# Shaping a minibinder against a spectrin repeat-containing protein

The target, a spectrin repeat-containing domain protein from Strongyloidea (possibly a single domain of it): MQRHDEFVHGMRAVEKQVAELCREAERLWTAFPNTREHLEVRKMDMEEQLKDILEGTRRHHERLQHMESLQAYFQEYRELMQWMKAMQATMTSEQLPRDVVGCEALARRHDEYNVEMQGRKSHIDEFTRQGKQMIQAGHVLSQEIGEKVR

The starting minibinder, 67 residues long: GKYTDPEAAAFLDRAFSLTLAILVGSDSEEVRDRALRIFRRFVRALENGEDPDEPLDELVEEARRLQ

A model of the two together, with the target as the first chain:
């Protein structure tokens, strides 16, 4: 979030500085009145080019932020999958107890594993839903960028 | 010095393009502000009939530093 706010402030600063550039160039109308037509055409062309550049830069920034979110999501997903694999190995490797106390301890441990697994399953399901939304958002942005590039 | 309108337009096109490249290409607000100060000196030089070569050279140097 802080990176996005800095990007927005940076773009606004550039927009203000370009507007100031245009105002300074317009001062030359008094000294060179025949440049007015050329200046107005150049100004309009530059404003259109700047709009396209800033819009493209904004879209590229959003795409990079989206890619960073996907990378973080897949890293967390890999960690969750590693945890689930380790939990499964732990549960299948436990030795059978020889008495009632050991049976009760094993049952409590398995209940604890099941509770944790159910909690993580809900978390994993939410991650999966978020991942699908991120892929869909990236697909829409890819289409828009592709149309503007070629 | 006196400049014809085509000469002034050529100077303006070059200075404007260099300054815009710096504004779009630089991540530094300080660099962008410096380019604007140089461009103002360019505008003042043309308004006063003075030689704009010094501010133009400074804009070229600033643009080279982007690369």

The site is mostly helical. Target L21, L28, M46 and the loop residue F32 offer nonpolar surface, while Q17, E20, E24, R27, N34 and R42 offer polar or charged partners. The binder meets them with helices 1 and 2.

All structures and rankings here come from computation, and none reflects a measured affinity. Each variant is built on, and compared with, the best design so far, called the template.

## R32L

What happens when leucine replaces this helix 2 arginine?

Prediction: The variant ranks worse. Binder R32 lies against target V14 and Q17 and hydrogen-bonds to Q17. Leucine keeps only the Q17 packing, suggesting that arginine's reach or polar tip matters.

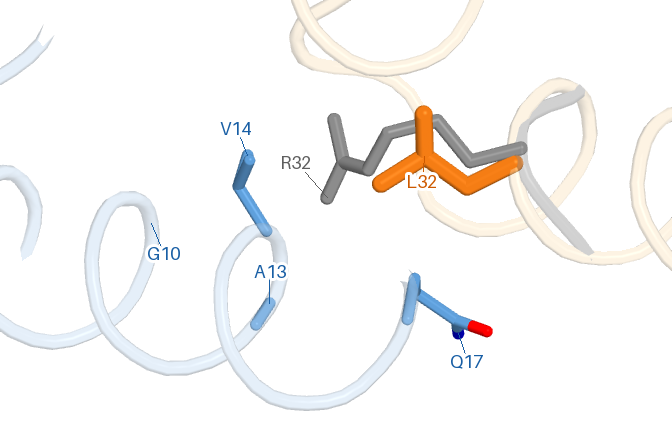
R32L near target V14 and Q17, with the old side chain gray, the new one orange and target residues blue. Only one of the repeated predictions is pictured each time, with dashes for its possible hydrogen bonds; the text follows the consensus of the predictions, so the two can differ.

## D5M + D13W

Can two helix 1 aspartates give way to larger, nonpolar residues?

Prediction: Together they rank far worse. Binder D5 hydrogen-bonds to target N34, and binder D13 forms a salt bridge with target R42. Both carboxylates disappear, but the variant cannot be placed reliably on the target, and neither mutation can be blamed alone.

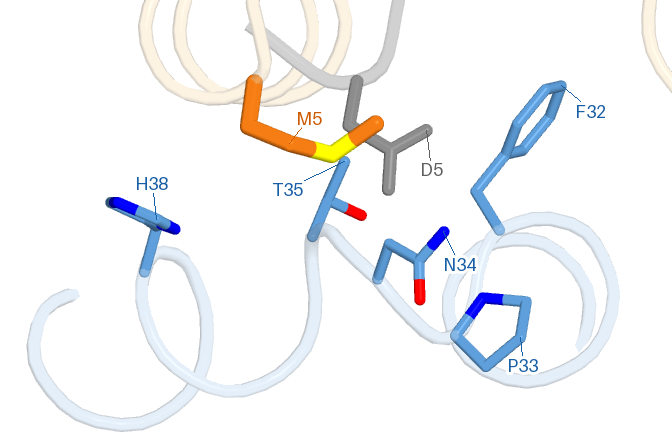
D5M beside target F32, N34 and T35.

## R32Y + R44W

How do aromatic rings fare in place of two helix 2 arginines?

Prediction: This pair ranks worse. In the template, binder R32 bonds to target Q17, while binder R44 sits near the like-charged target R27. Any relief of that repulsion seems insufficient, though the modelled placement is too uncertain to show new contacts.

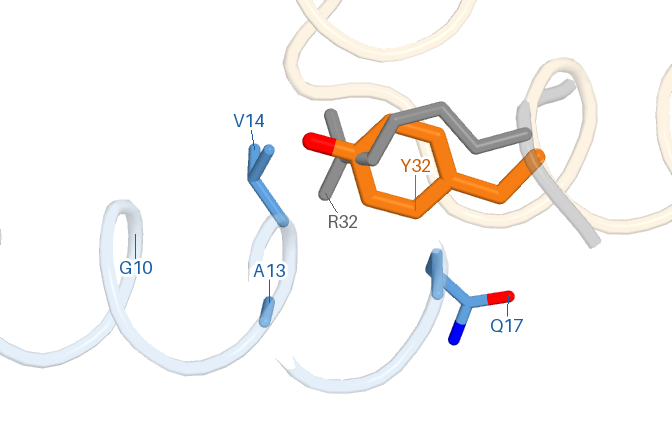
R32Y near target V14 and Q17.

## S17T

Does an extra methyl group on this helix 1 serine matter?

Prediction: The ranking is about the same. Threonine retains a hydroxyl and the hydrogen bond to target R42, which probably explains the tie. The template keeps serine.

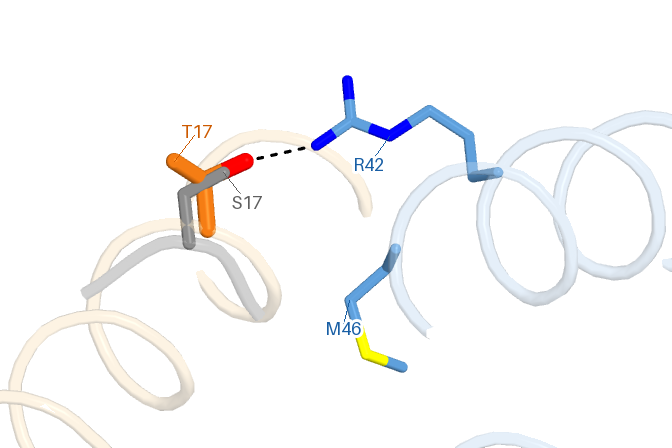
S17T with target R42 and M46.

## E47D

What follows from shortening this helix 2 acid?

Prediction: It ranks about level with the template. Binder E47 forms a salt bridge with target R27, whereas aspartate only grazes target L28 and A31. The bridge appears dispensable, though E47 stays.

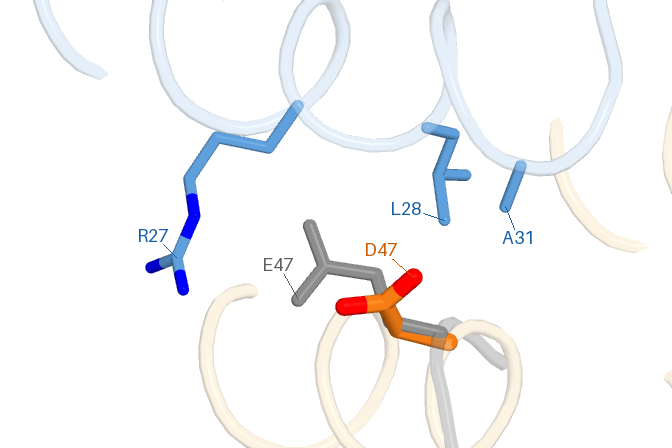
E47D near target R27, L28 and A31.

## L23V

Can valine stand in for this helix 1 leucine?

Prediction: The rank hardly moves. Binder L23 spans target Q17, V18 and L21, while the shorter valine reaches only Q17. The lost packing apparently costs little, and the template is unchanged.

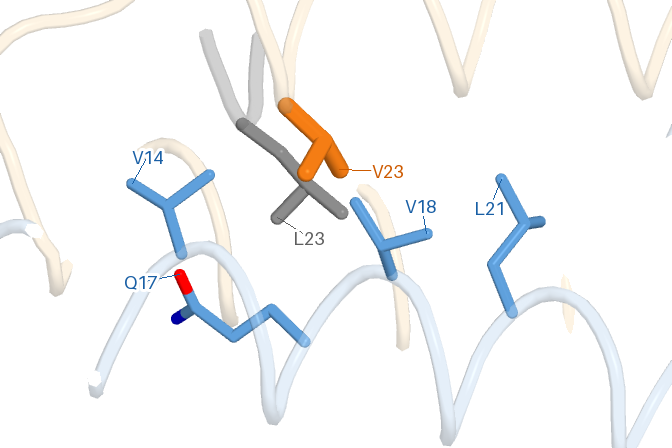
L23V facing target Q17, V18 and L21.

## D13K

What if the charge at this helix 1 position is reversed?

Prediction: The variant ranks much the same. Binder D13's salt bridge to target R42 vanishes, and lysine finds no lasting partner. Perhaps its flexible chain avoids the arginine. The mutation is not kept.

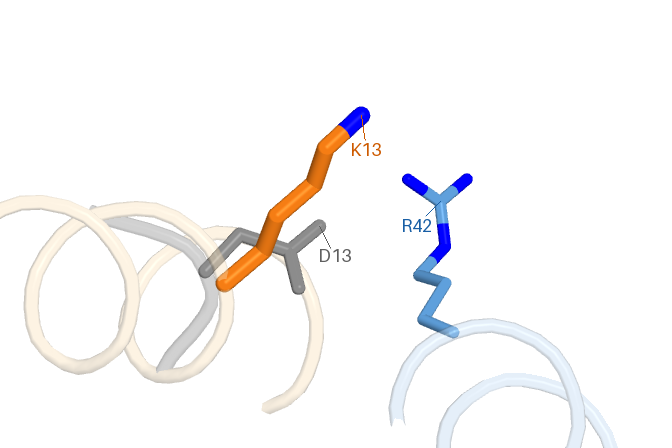
D13K beside target R42.

## A9L + V24L

How does helix 1 fare with a larger nonpolar residue toward each end?

Prediction: The pair ranks better and becomes the template. Binder A9 only brushes target T35, but L9 rests against T35 and H38. Binder V24 skims target L50 and I53, but L24 settles onto I53. A backbone hydrogen bond also appears between binder E29 and target Q17. The leucines plausibly fill spare room, though their contributions cannot be separated.

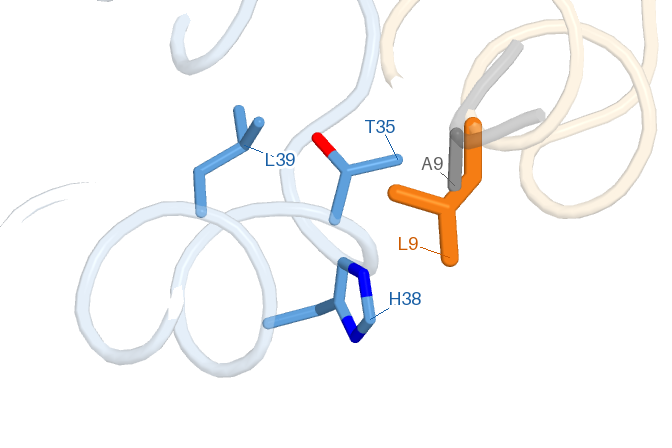
A9L with target T35, H38 and L39.

## D5G + L23P

What do glycine and proline do in helix 1?

Prediction: The result ranks far worse. No dependable arrangement of the complex emerges. Glycine removes the side chain that meets target F32 and N34, and proline replaces a leucine lying on target Q17, V18 and L21. Both tend to destabilize helices, so the fold itself may suffer.

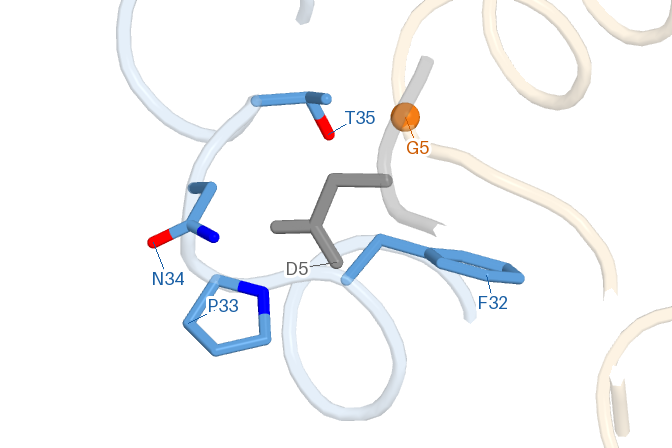
D5G near target F32 and N34.

## F42Y

Does adding a hydroxyl to this helix 2 ring change anything?

Prediction: Tyrosine ranks worse. Binder F42's faint contact with target L28 fades, and a template salt bridge between binder R44 and target E24 is lost. The hydroxyl may disturb the binder's own packing, but the contacts cannot establish that.

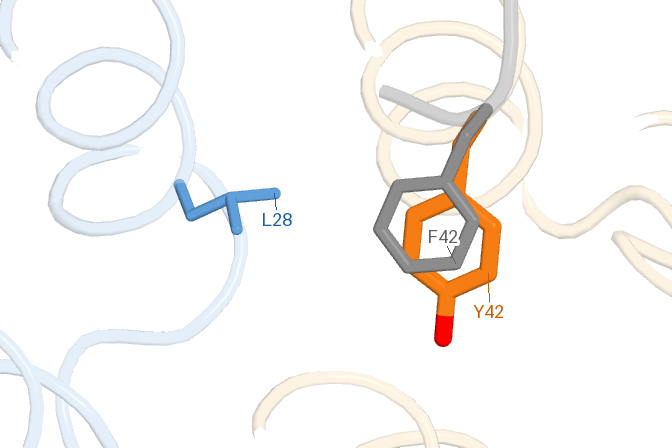
F42Y beside target L28.

## A8K

How does a long, charged residue fare in place of this helix 1 alanine?

Prediction: It ranks worse than the template. Lysine still touches target F32, and binder D13 gains packing on target R42. However, binder Y3 leaves target F32, binder D5 loses its bond to the target N34 backbone, and binder S17 loses its bond to target R42. A charge beside the aromatic ring may unsettle the helix's seating.

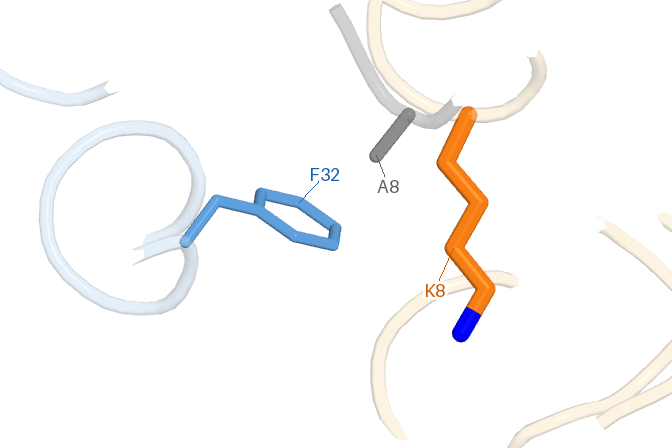
A8K next to target F32.

## D5T + V43L

What comes of pairing threonine in helix 1 with leucine in helix 2?

Prediction: This variant ranks far worse. Binder T5 loses the hydrogen bonds to target N34. Binder L43 keeps valine's contacts with target E24 and L28 but drops R27. Losing N34 is a plausible cause, although other contacts shift too and neither mutation is tested alone.

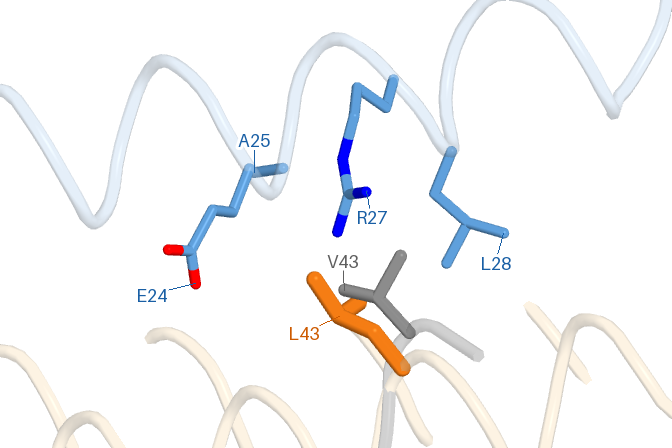
V43L among target E24, R27 and L28.

## R32N

Can a short polar residue do this helix 2 arginine's job?

Prediction: Asparagine ranks worse. It preserves packing and hydrogen bonding with target Q17 but misses V14, and binder E29 loses its backbone bond to Q17. Leucine also misses target V14, suggesting that arginine's reach matters.

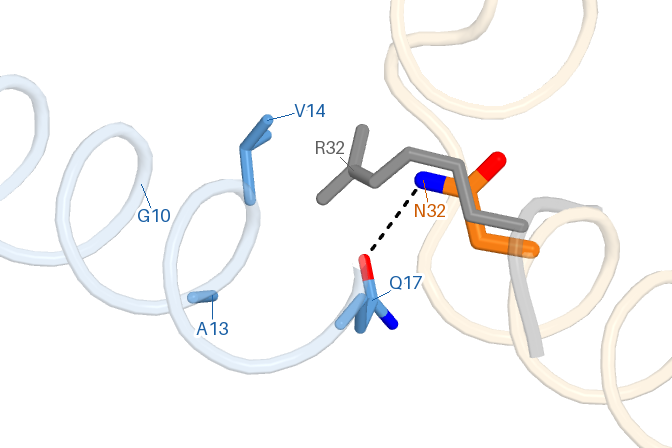
R32N near target V14 and Q17.

## D5E

What if this helix 1 acid grows by one carbon?

Prediction: The ranking is essentially unchanged. Glutamate keeps the packing on target F32 and N34 and the hydrogen bonds to N34, although binder Y3 slips off F32. Either acid seems to serve, and D5 stays.

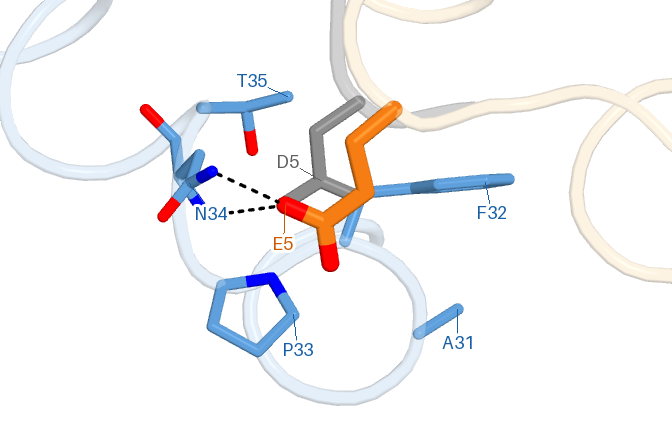
D5E with target F32 and N34.

## F16I

What happens when isoleucine replaces the ring in the middle of helix 1?

Prediction: Isoleucine ranks better and joins the template. Binder F16 contacts target L21, A25, R42 and M46, while I16 keeps only R42 and M46. Binder E47 gains contact with target L28, and binder E29 loses its bond to target Q17. The smaller residue may let the helices sit more comfortably, but the contacts alone do not explain the gain.

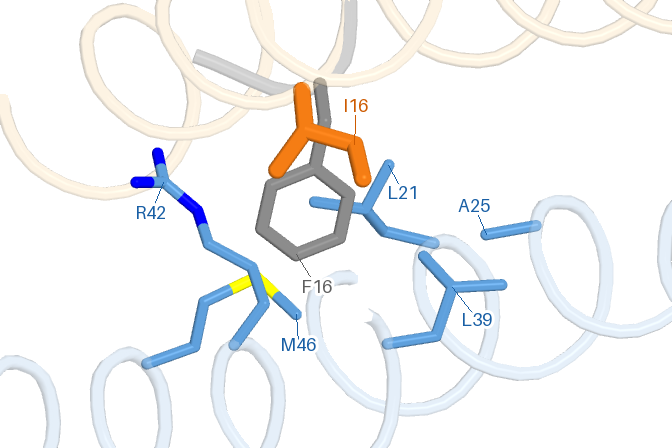
F16I among target L21, A25, R42 and M46.

## L24V + L36D

How does restoring valine in helix 1 combine with an aspartate in helix 2?

Prediction: The combination ranks far worse, with no trustworthy placement. In the template, binder L24 covers target Q49, L50 and I53, and binder L36 covers target Q17, E20 and L21. Aspartate would put a negative charge beside acidic E20 and nonpolar L21. That is a likely penalty, though valine's shorter reach may contribute.

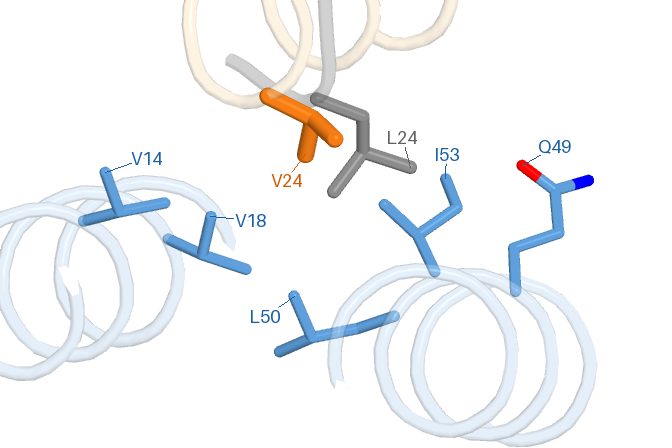
L24V near target Q49, L50 and I53.

## A8L + L12M

What about longer nonpolar side chains on neighboring turns of helix 1?

Prediction: These rank better and are carried forward. Binder L8, like alanine, rests on target F32. Binder M12 keeps target L28 and trades L39 for F32 and T35, while binder L46 also reaches F32. Binder D5 retains a hydrogen bond to target N34 but loses its other contacts. Nonpolar cover around target F32 may explain the gain, which belongs to the pair.

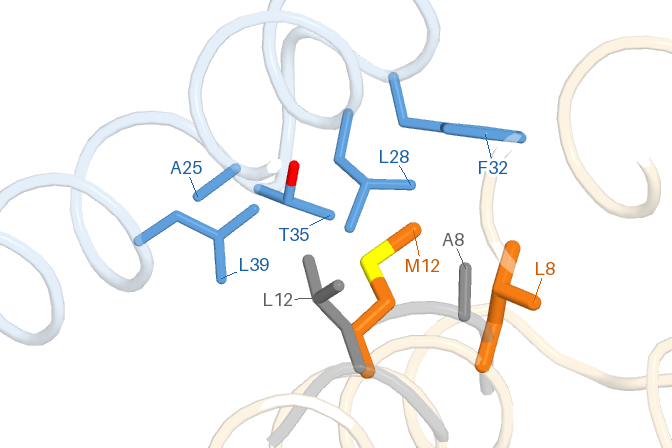
A8L + L12M with target L28, F32, T35 and L39.

## A8L + A9L + L12M + F16I + V24L

The best design overall carries these five mutations and ranks far better than the start, with a confidently predicted interface.

Its sequence: GKYTDPELLAFMDRAISLTLAILLGSDSEEVRDRALRIFRRFVRALENGEDPDEPLDELVEEARRLQ

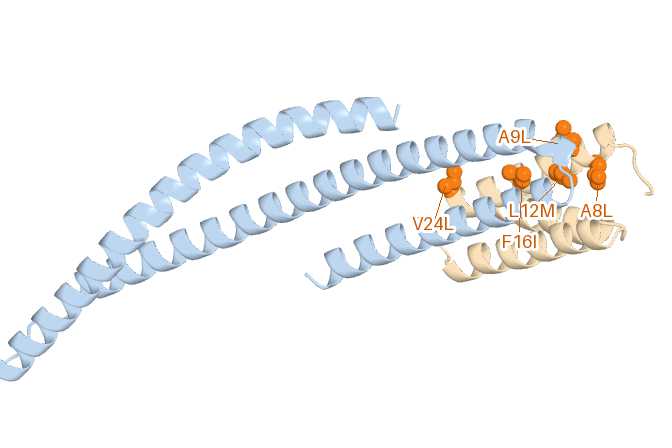
The final complex, with the target pale blue, the binder pale orange and side chains that differ from the start as orange spheres.

## What does this target want from a binder?

The predictions favor nonpolar, nonaromatic side chains along helix 1: binder L8 and M12 around target F32, binder L9 against target T35 and H38, binder I16 against target R42 and M46, and binder L24 against target L50 and I53. Only I16 is supported by a single mutation, since the others arrive in pairs. Binder L20, L36 and F39 supply nonpolar packing around target L21.

Among polar contacts, the predictions favor arginine at binder position 32, reaching target V14 and Q17, and probably an acid at binder position 5, bonding to target N34. The salt bridges from binder D13 and E47 each appear dispensable.

In the binder, they disfavor lysine at 8, tyrosine at 42 and shorter residues at 32. Paired mutations also suggest avoiding glycine or proline in helix 1 and an acid at 36.